Substitutions in a minibinder against a MerR regulator

The target was a DNA-binding transcriptional MerR regulator from Actinomycetota.

Target sequence: MDETGKLLQIGDVAERVGLSLRTVRYYEEQGLLTPESRTAGGFRLFSELQVDRLALIKQMKPLGFTIQEMRELLDARDQLQAAGPDARAAARELLSRYADDAAKRCAKLQEQLRQAEGLADQLRAEAG

Starting binder sequence: SKERDKIRKKLIPLLEKFLKNNPESEDAEIARYILKKLISEGEKATDDSIELGADFIKEVMFQ

Predicted starting complex, target first:
Amino acid sequence: MDETGKLLQIGDVAERVGLSLRTVRYYEEQGLLTPESRTAGGFRLFSELQVDRLALIKQMKPLGFTIQEMRELLDARDQLQAAGPDARAAARELLSRYADDAAKRCAKLQEQLRQAEGLADQLRAEAG
Amino acid sequence: SKERDKIRKKLIPLLEKFLKNNPESEDAEIARYILKKLISEGEKATDDSIELGADFIKEVMFQ
Repeated sequence: MDETGKLLQIGDVAERVGLSLRTVRYYEEQGLLTPESRTAGGFRLFSELQVDRLALIKQMKPLGFTIQEMRELLDARDQLQAAGPDARAAARELLSRYADDAAKRCAKLQEQLRQAEGLADQLRAEAG
Repeated sequence: SKERDKIRKKLIPLLEKFLKNNPESEDAEIARYILKKLISEGEKATDDSIELGADFIKEVMFQ
């Protein structure tokens, strides 16, 4: 029946990752997902690779990464899997830069959280 | 086609109303993309563009 690495319709992909169908379709329209194949009736079929891409997008979006930044990172990950040595080296460098960027965004959010907690403490003390 | 353009013309004001009422929502980014796409395509709007807009409106207005 199915090959190893089952193919999923877009609704099953959305449910699997915990995103709305409109969000997954939006990401497909933006080129962040690509169907593996189509049924005879034209239904899009997606692989586990595409589910993994969505999971990564779900992690990056709350950190403020743009669609273009997420596309660039996803393309670099593809090059790690399929490209020759020079392209893989460039892809690793790009991923390292995005890892640093993600760390900076996390640190900024942590500092904002500390400041917000300080405000909450001050307000509670004032209220007595 | 003429049927697609009729639907497109109905979707645009609905998307504009959604954005007016929800300018900072998570869905606003999607609505802006769809609206830009429908306006830029004009009478040549594709079935995919129309379906995307119609499904968006159904999902946010009736769920």

Nothing here was measured; every structure and outcome is a computed prediction.

Carrying Asp27→Glu, Glu29→Gly and Glu59→Met, the first mutant was predicted to bind far worse than its parent, meaning the best design so far, here the starting one. Binder Asp27 and Glu59 had formed salt bridges with target Arg22, while binder Glu29 had engaged target Tyr26 and Lys61. The mutant could not be placed reliably on the target, perhaps because two acids facing positive charges were gone.

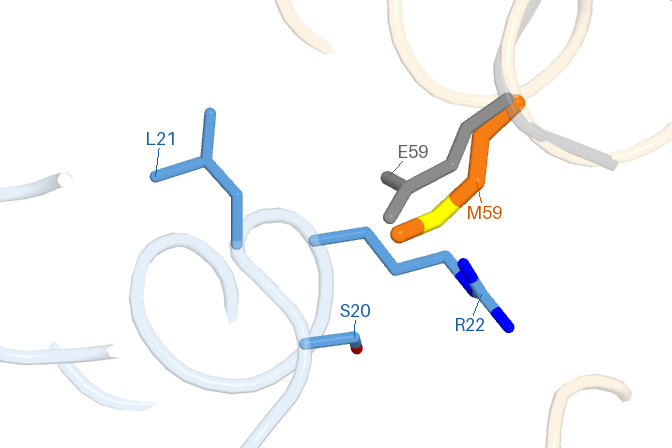
Glu59→Met overlaid on the parent's pose near target Leu21 and Arg22, with the old side chain gray, the new one orange and target residues blue. Throughout, dashed lines are the polar contacts of just the one model drawn; the text counts only contacts that most of the models share.

The Ile30→Trp, Asp48→Tyr mutant was dropped, with far weaker predicted binding. Binder Ile30, in helix 2, had nestled against target Arg22, Thr23 and Tyr26, whereas Asp48, in helix 3, only grazed target Arg25. No dependable complex emerged; tryptophan may have been too bulky for the space.

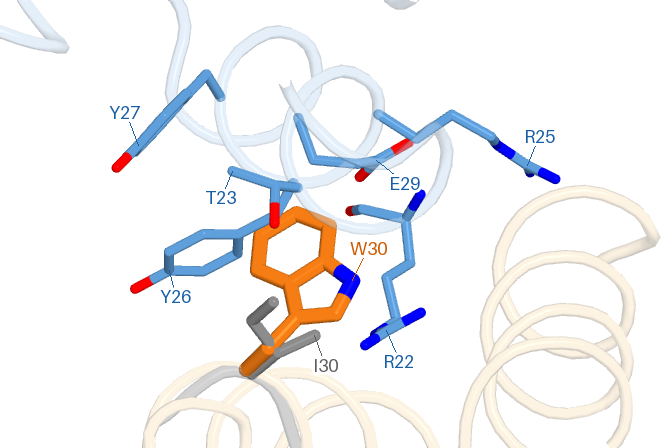
Ile30→Trp overlaid on the parent's pose near target Arg22, Thr23 and Tyr26.

The predicted effect of Leu52→Gln with Asp55→Leu on binding was favorable, and this mutant became the parent. Gln52 kept leucine's contact with target Arg25 and also reached target Glu29. Position 55 traded a salt bridge with target Arg25 for packing against target Leu21 and Arg22, whose hydrocarbon portions plausibly suit leucine. Elsewhere, binder Glu59 gained a hydrogen bond to the backbone of target Leu21, although binder Tyr33 lost contact with target Gln30 and binder Asp48 came near the like-charged target Glu29. Neither substitution can be credited alone.

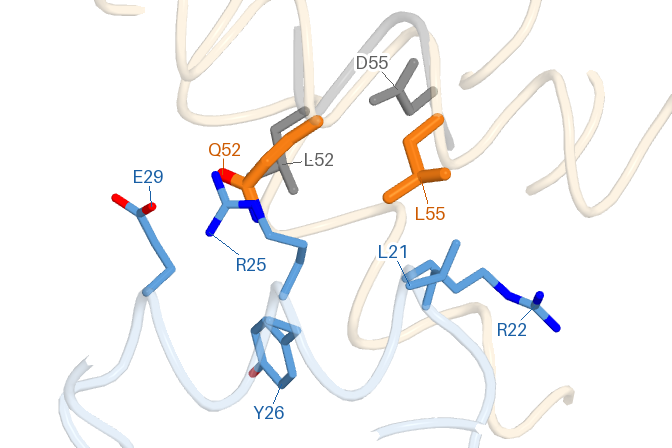
Leu52→Gln and Asp55→Leu with target Leu21, Arg22, Arg25 and Glu29.

Together, Tyr33→Gly, Glu51→Leu and Val60→Thr were a large setback for predicted binding. Binder Tyr33 had lain against target Tyr26 and hydrogen-bonded to target Glu29, Val60 had touched target Arg22, and Glu51 had hardly reached target Arg25. Glycine removes the ring and tends to destabilize helices, which may explain why the mutant's position was uncertain.

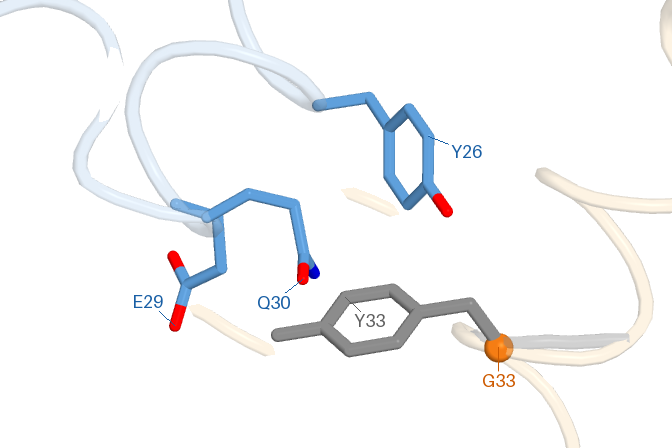
Tyr33→Gly overlaid on the parent's pose near target Tyr26 and Glu29.

With Asp27→Gln, Ile30→Asp and Asp48→Thr, the binder was severely impaired in modelled binding. In the parent, Asp27 paired with target Arg22, and Asp48 with target Arg25 and Arg44. The mutant neutralized both acids and put a charge where Ile30 had packed, and any of these changes could underlie its lack of a convincing fit.

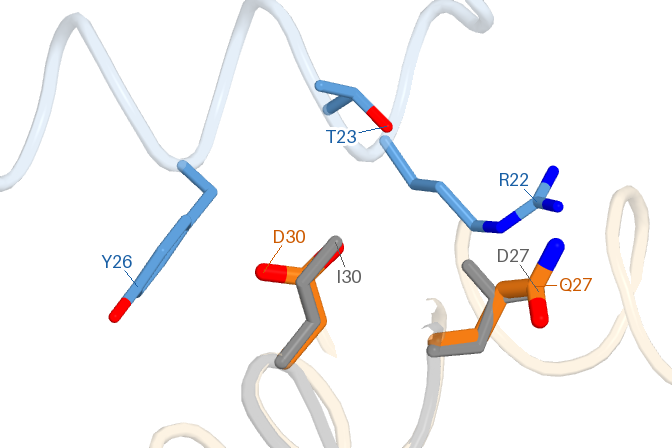
Ile30→Asp and Asp27→Gln overlaid on the parent's pose near target Arg22 and Tyr26.

The Ile30→Leu, Phe56→Ile mutant was predicted to bind far worse and was discarded. Both original side chains had rested against target Arg22. Their replacements were also hydrophobic, yet no reliable arrangement was found, suggesting that shape matters at one or both positions.

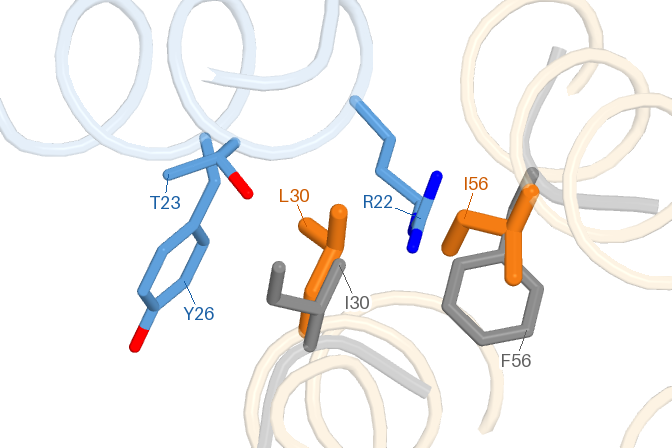
Ile30→Leu and Phe56→Ile overlaid on the parent's pose near target Arg22 and Tyr26.

The computed effect of Ile30→Glu with Asp48→Ser on binding was strongly unfavorable. An acid near target Arg22 might look attractive, but burying it in isoleucine's place would mean stripping away its water. Serine also lacks the charge behind binder Asp48's salt bridges. Both explanations are inferences, since the new contacts were unresolved.

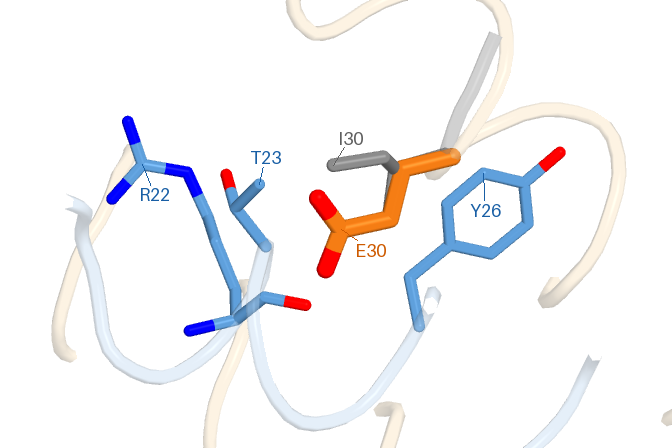
Ile30→Glu overlaid on the parent's pose near target Arg22 and Tyr26.

Ile30→Gln and Val60→Phe amounted to a major setback in predicted binding. Both parent residues had offered small or medium nonpolar surfaces to target Arg22. Added polarity at one and added bulk at the other may have spoiled that packing, leaving no well-defined complex.

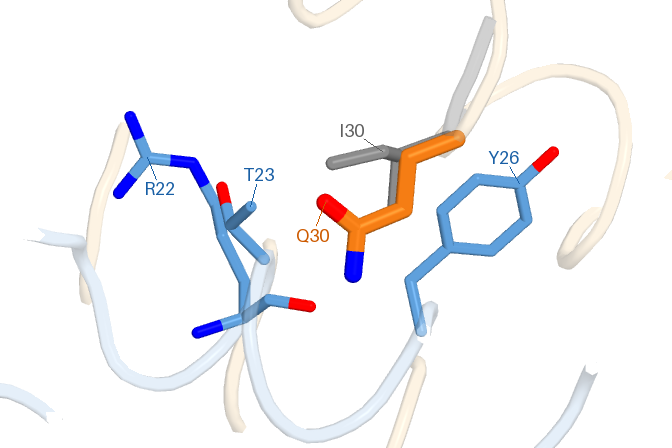
Ile30→Gln overlaid on the parent's pose near target Arg22 and Thr23.

Bearing Asp48→Glu and Val60→Phe, the binder was expected to bind far more weakly than the parent. Its placement was doubtful even though its charge was preserved. The longer acid may have been misaligned with target Arg25 and Arg44, or phenylalanine, shared with the previous mutant, may have crowded target Arg22.

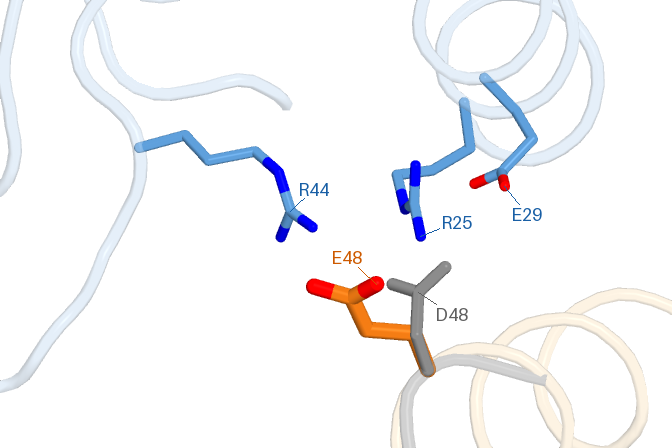
Asp48→Glu overlaid on the parent's pose near target Arg25, Glu29 and Arg44.

The Glu51→Tyr, Leu55→Gln, Glu59→Gln mutant was rejected, with much poorer computed binding. Binder Leu55 and Glu59 had both lain against target Leu21 and Arg22, while Glu51 was peripheral. Glutamine can hydrogen-bond, but supplies neither leucine's hydrophobicity nor glutamate's charge, which could explain why no trustworthy interface formed.

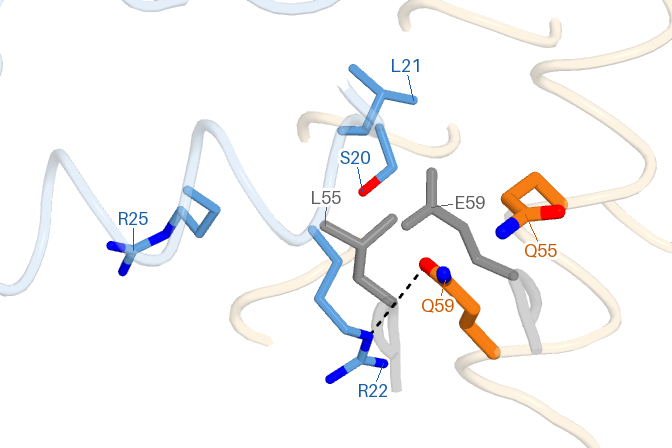
Glu59→Gln and Leu55→Gln with target Leu21, Arg22 and Arg25.

For Phe56→Trp with Glu59→Arg, the predicted effect on binding was highly unfavorable. The mutant enlarged a ring that had pressed on target Arg22 and turned one of that arginine's acidic partners positive. Crowding and repulsion are both plausible, though the modelled complex was too uncertain to show either.

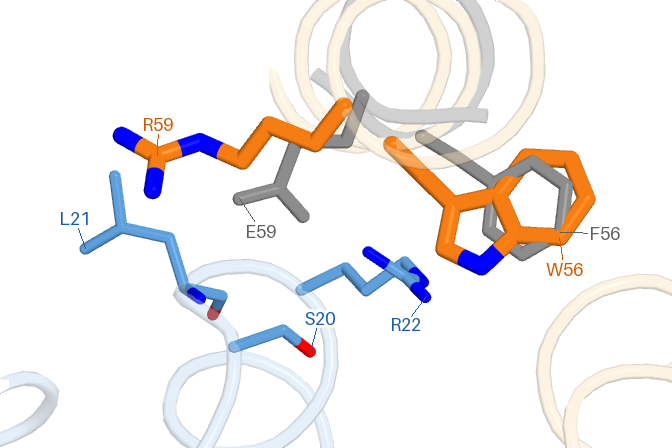
Glu59→Arg and Phe56→Trp overlaid on the parent's pose near target Leu21 and Arg22.

Glu29→His and Lys37→Asp added up to a large loss in predicted binding. Binder Glu29 had paired with target Lys61, and binder Lys37 with the target's own Glu29. Mostly neutral histidine would weaken the first pair and aspartate would make the second repulsive, consistent with the absence of a clear binding mode.

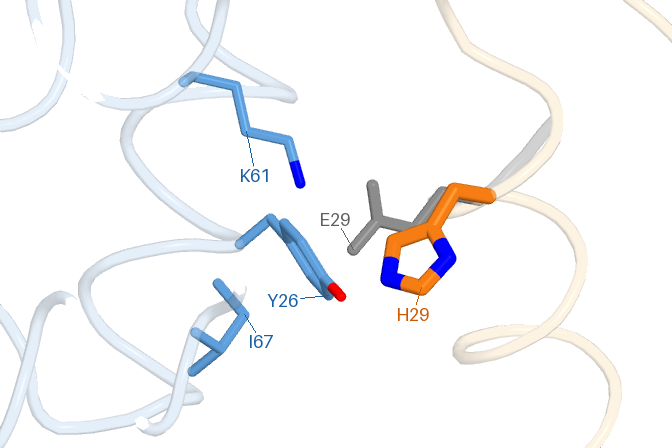
Binder Glu29→His overlaid on the parent's pose near target Tyr26, Lys61 and Ile67.

Carrying Glu29→Val and Ile30→Leu, the binder fell far below the parent in modelled binding. Valine cannot reproduce binder Glu29's hydrogen bond to target Tyr26 or its salt bridge with target Lys61. Leucine at position 30 had now appeared in two mutants that could not be reliably placed, but never alone, so its share remained unknown.

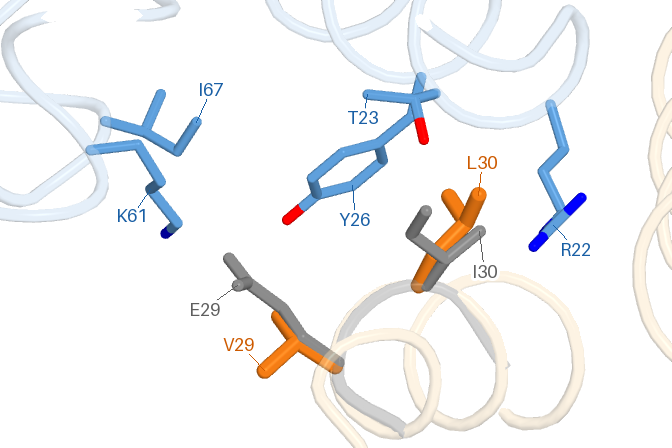
Binder Glu29→Val and Ile30→Leu overlaid on the parent's pose near target Arg22, Tyr26 and Lys61.

The Lys37→Gln, Asp48→Gly, Glu51→Met mutant was set aside, being predicted to bind far worse. It lacked the charges that had paired binder Lys37 with target Glu29 and binder Asp48 with target Arg25 and Arg44. Those losses seem likelier causes of its ill-defined interface than the change to marginal Glu51.

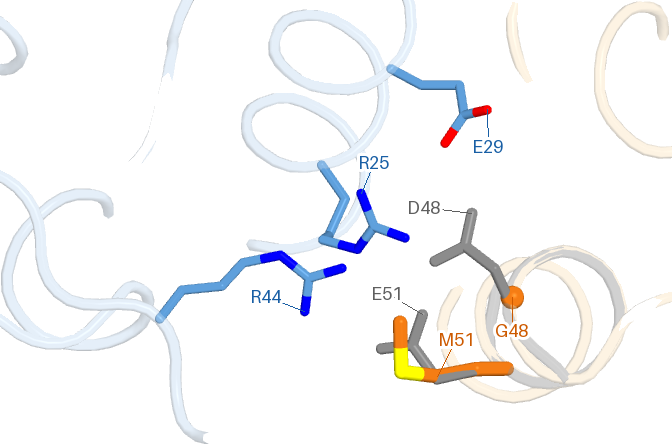
Asp48→Gly and Glu51→Met overlaid on the parent's pose near target Arg25 and Arg44.

The modelled effect of Ile30→Phe with Asp48→Glu on binding was sharply unfavorable. No new contacts could be trusted. A rigid ring may not fit where isoleucine met target Arg22 and Tyr26, and the longer acid may have disturbed the salt bridges at binder position 48.

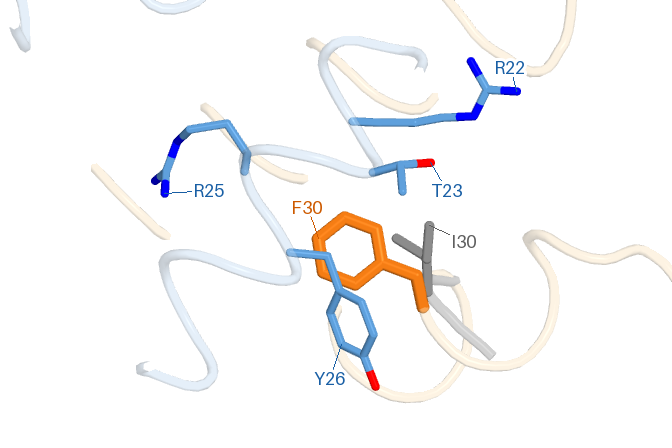
Ile30→Phe overlaid on the parent's pose near target Arg22, Arg25 and Tyr26.

Together, Lys37→His, Glu59→Arg and Val60→Tyr were a severe setback for predicted binding. The mutant gave up the lysine that had paired with target Glu29, and faced target Arg22 with a like charge and a bulky ring in place of an acid and a compact valine. Any of these could explain why it found no settled position.

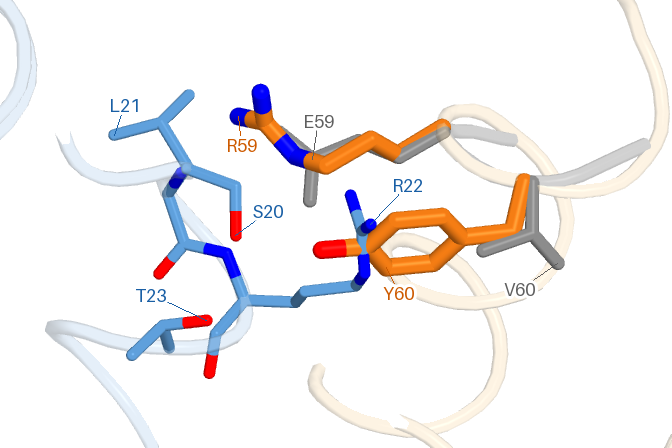
Glu59→Arg and Val60→Tyr overlaid on the parent's pose near target Leu21, Arg22 and Thr23.

Carrying Ser40→Glu, Gln52→Phe and Gly53→Ala, the binder was greatly improved in predicted binding, and all three substitutions passed into the new parent. Where Gln52 had touched target Arg25 and Glu29, Phe52 also reached target Arg22 and Tyr26, plausibly because a broad ring fills the space between these helical side chains. Binder Asp48 gained a backbone hydrogen bond with target Arg25 and a salt bridge with target Arg38, and no longer sat close to target Glu29. Binder Ile30 lost its contact with target Thr23, as did Leu55 with target Arg22.

Binder positions 40 and 53 made no consistent target contact before or after, although alanine in place of glycine may have steadied helix 3. Phe52 offers the most visible explanation, but no mutant isolated it.

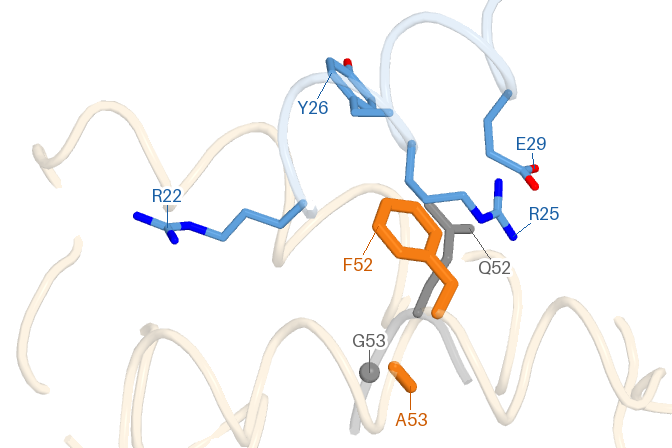
Gln52→Phe and Gly53→Ala with target Arg22, Arg25, Tyr26 and Glu29.

The Ile30→Arg, Leu55→Val, Glu59→Asp mutant was dropped, with far weaker predicted binding than the new parent. Arginine brought a positive charge to isoleucine's place beside target Arg22, while the shorter valine and aspartate may have fallen short of target Leu21. The complex was too poorly defined to confirm either explanation.

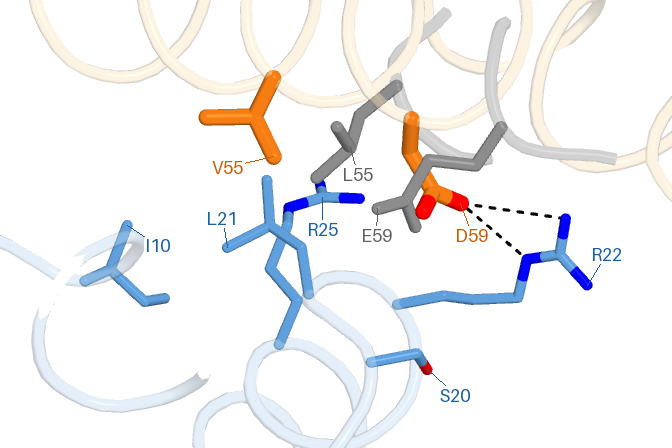
Glu59→Asp and Leu55→Val with target Leu21, Arg22 and Arg25.

The computed effect of Tyr33→Thr with Lys37→Glu on binding was strongly unfavorable. Threonine probably could not span target Tyr26 and Glu29 as tyrosine had, and glutamate would repel the target Glu29 that lysine had attracted. No credible arrangement emerged.

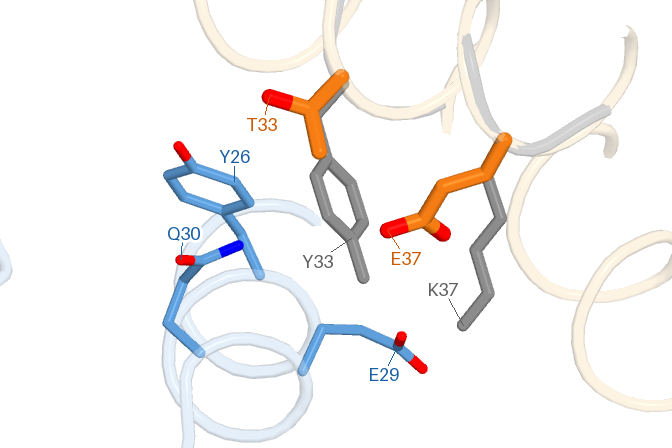
Tyr33→Thr and Lys37→Glu overlaid on the parent's pose near target Tyr26, Glu29 and Gln30.

The best design overall carried Ser40→Glu, Leu52→Phe, Gly53→Ala and Asp55→Leu relative to the start, and was predicted to bind far better, with a well-defined interface.

Final binder sequence: SKERDKIRKKLIPLLEKFLKNNPESEDAEIARYILKKLIEEGEKATDDSIEFAALFIKEVMFQ

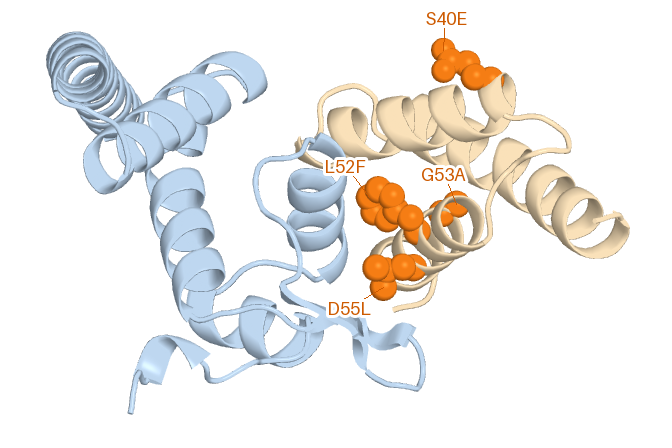
The whole final complex, with the target pale blue, the binder pale orange and the side chains that differ from the start as orange spheres.

The predictions favor a binder that surrounds target Arg22 with acids at positions 27 and 59 and nonpolar side chains at 30, 52, 56 and 60. On binder helix 3, they favor an aromatic ring at 52, leucine at 55 against target Leu21, and aspartate at 48 facing target Arg38 and Arg44. On helix 2, they favor glutamate at 29 for target Tyr26 and Lys61, with tyrosine at 33 and lysine at 37 for target Glu29. They argue against replacing binder Ile30, Tyr33 or Asp48, adding bulk at 56 or 60, and removing or reversing the charges at 29, 37 and 59, though every such substitution was tested only alongside others.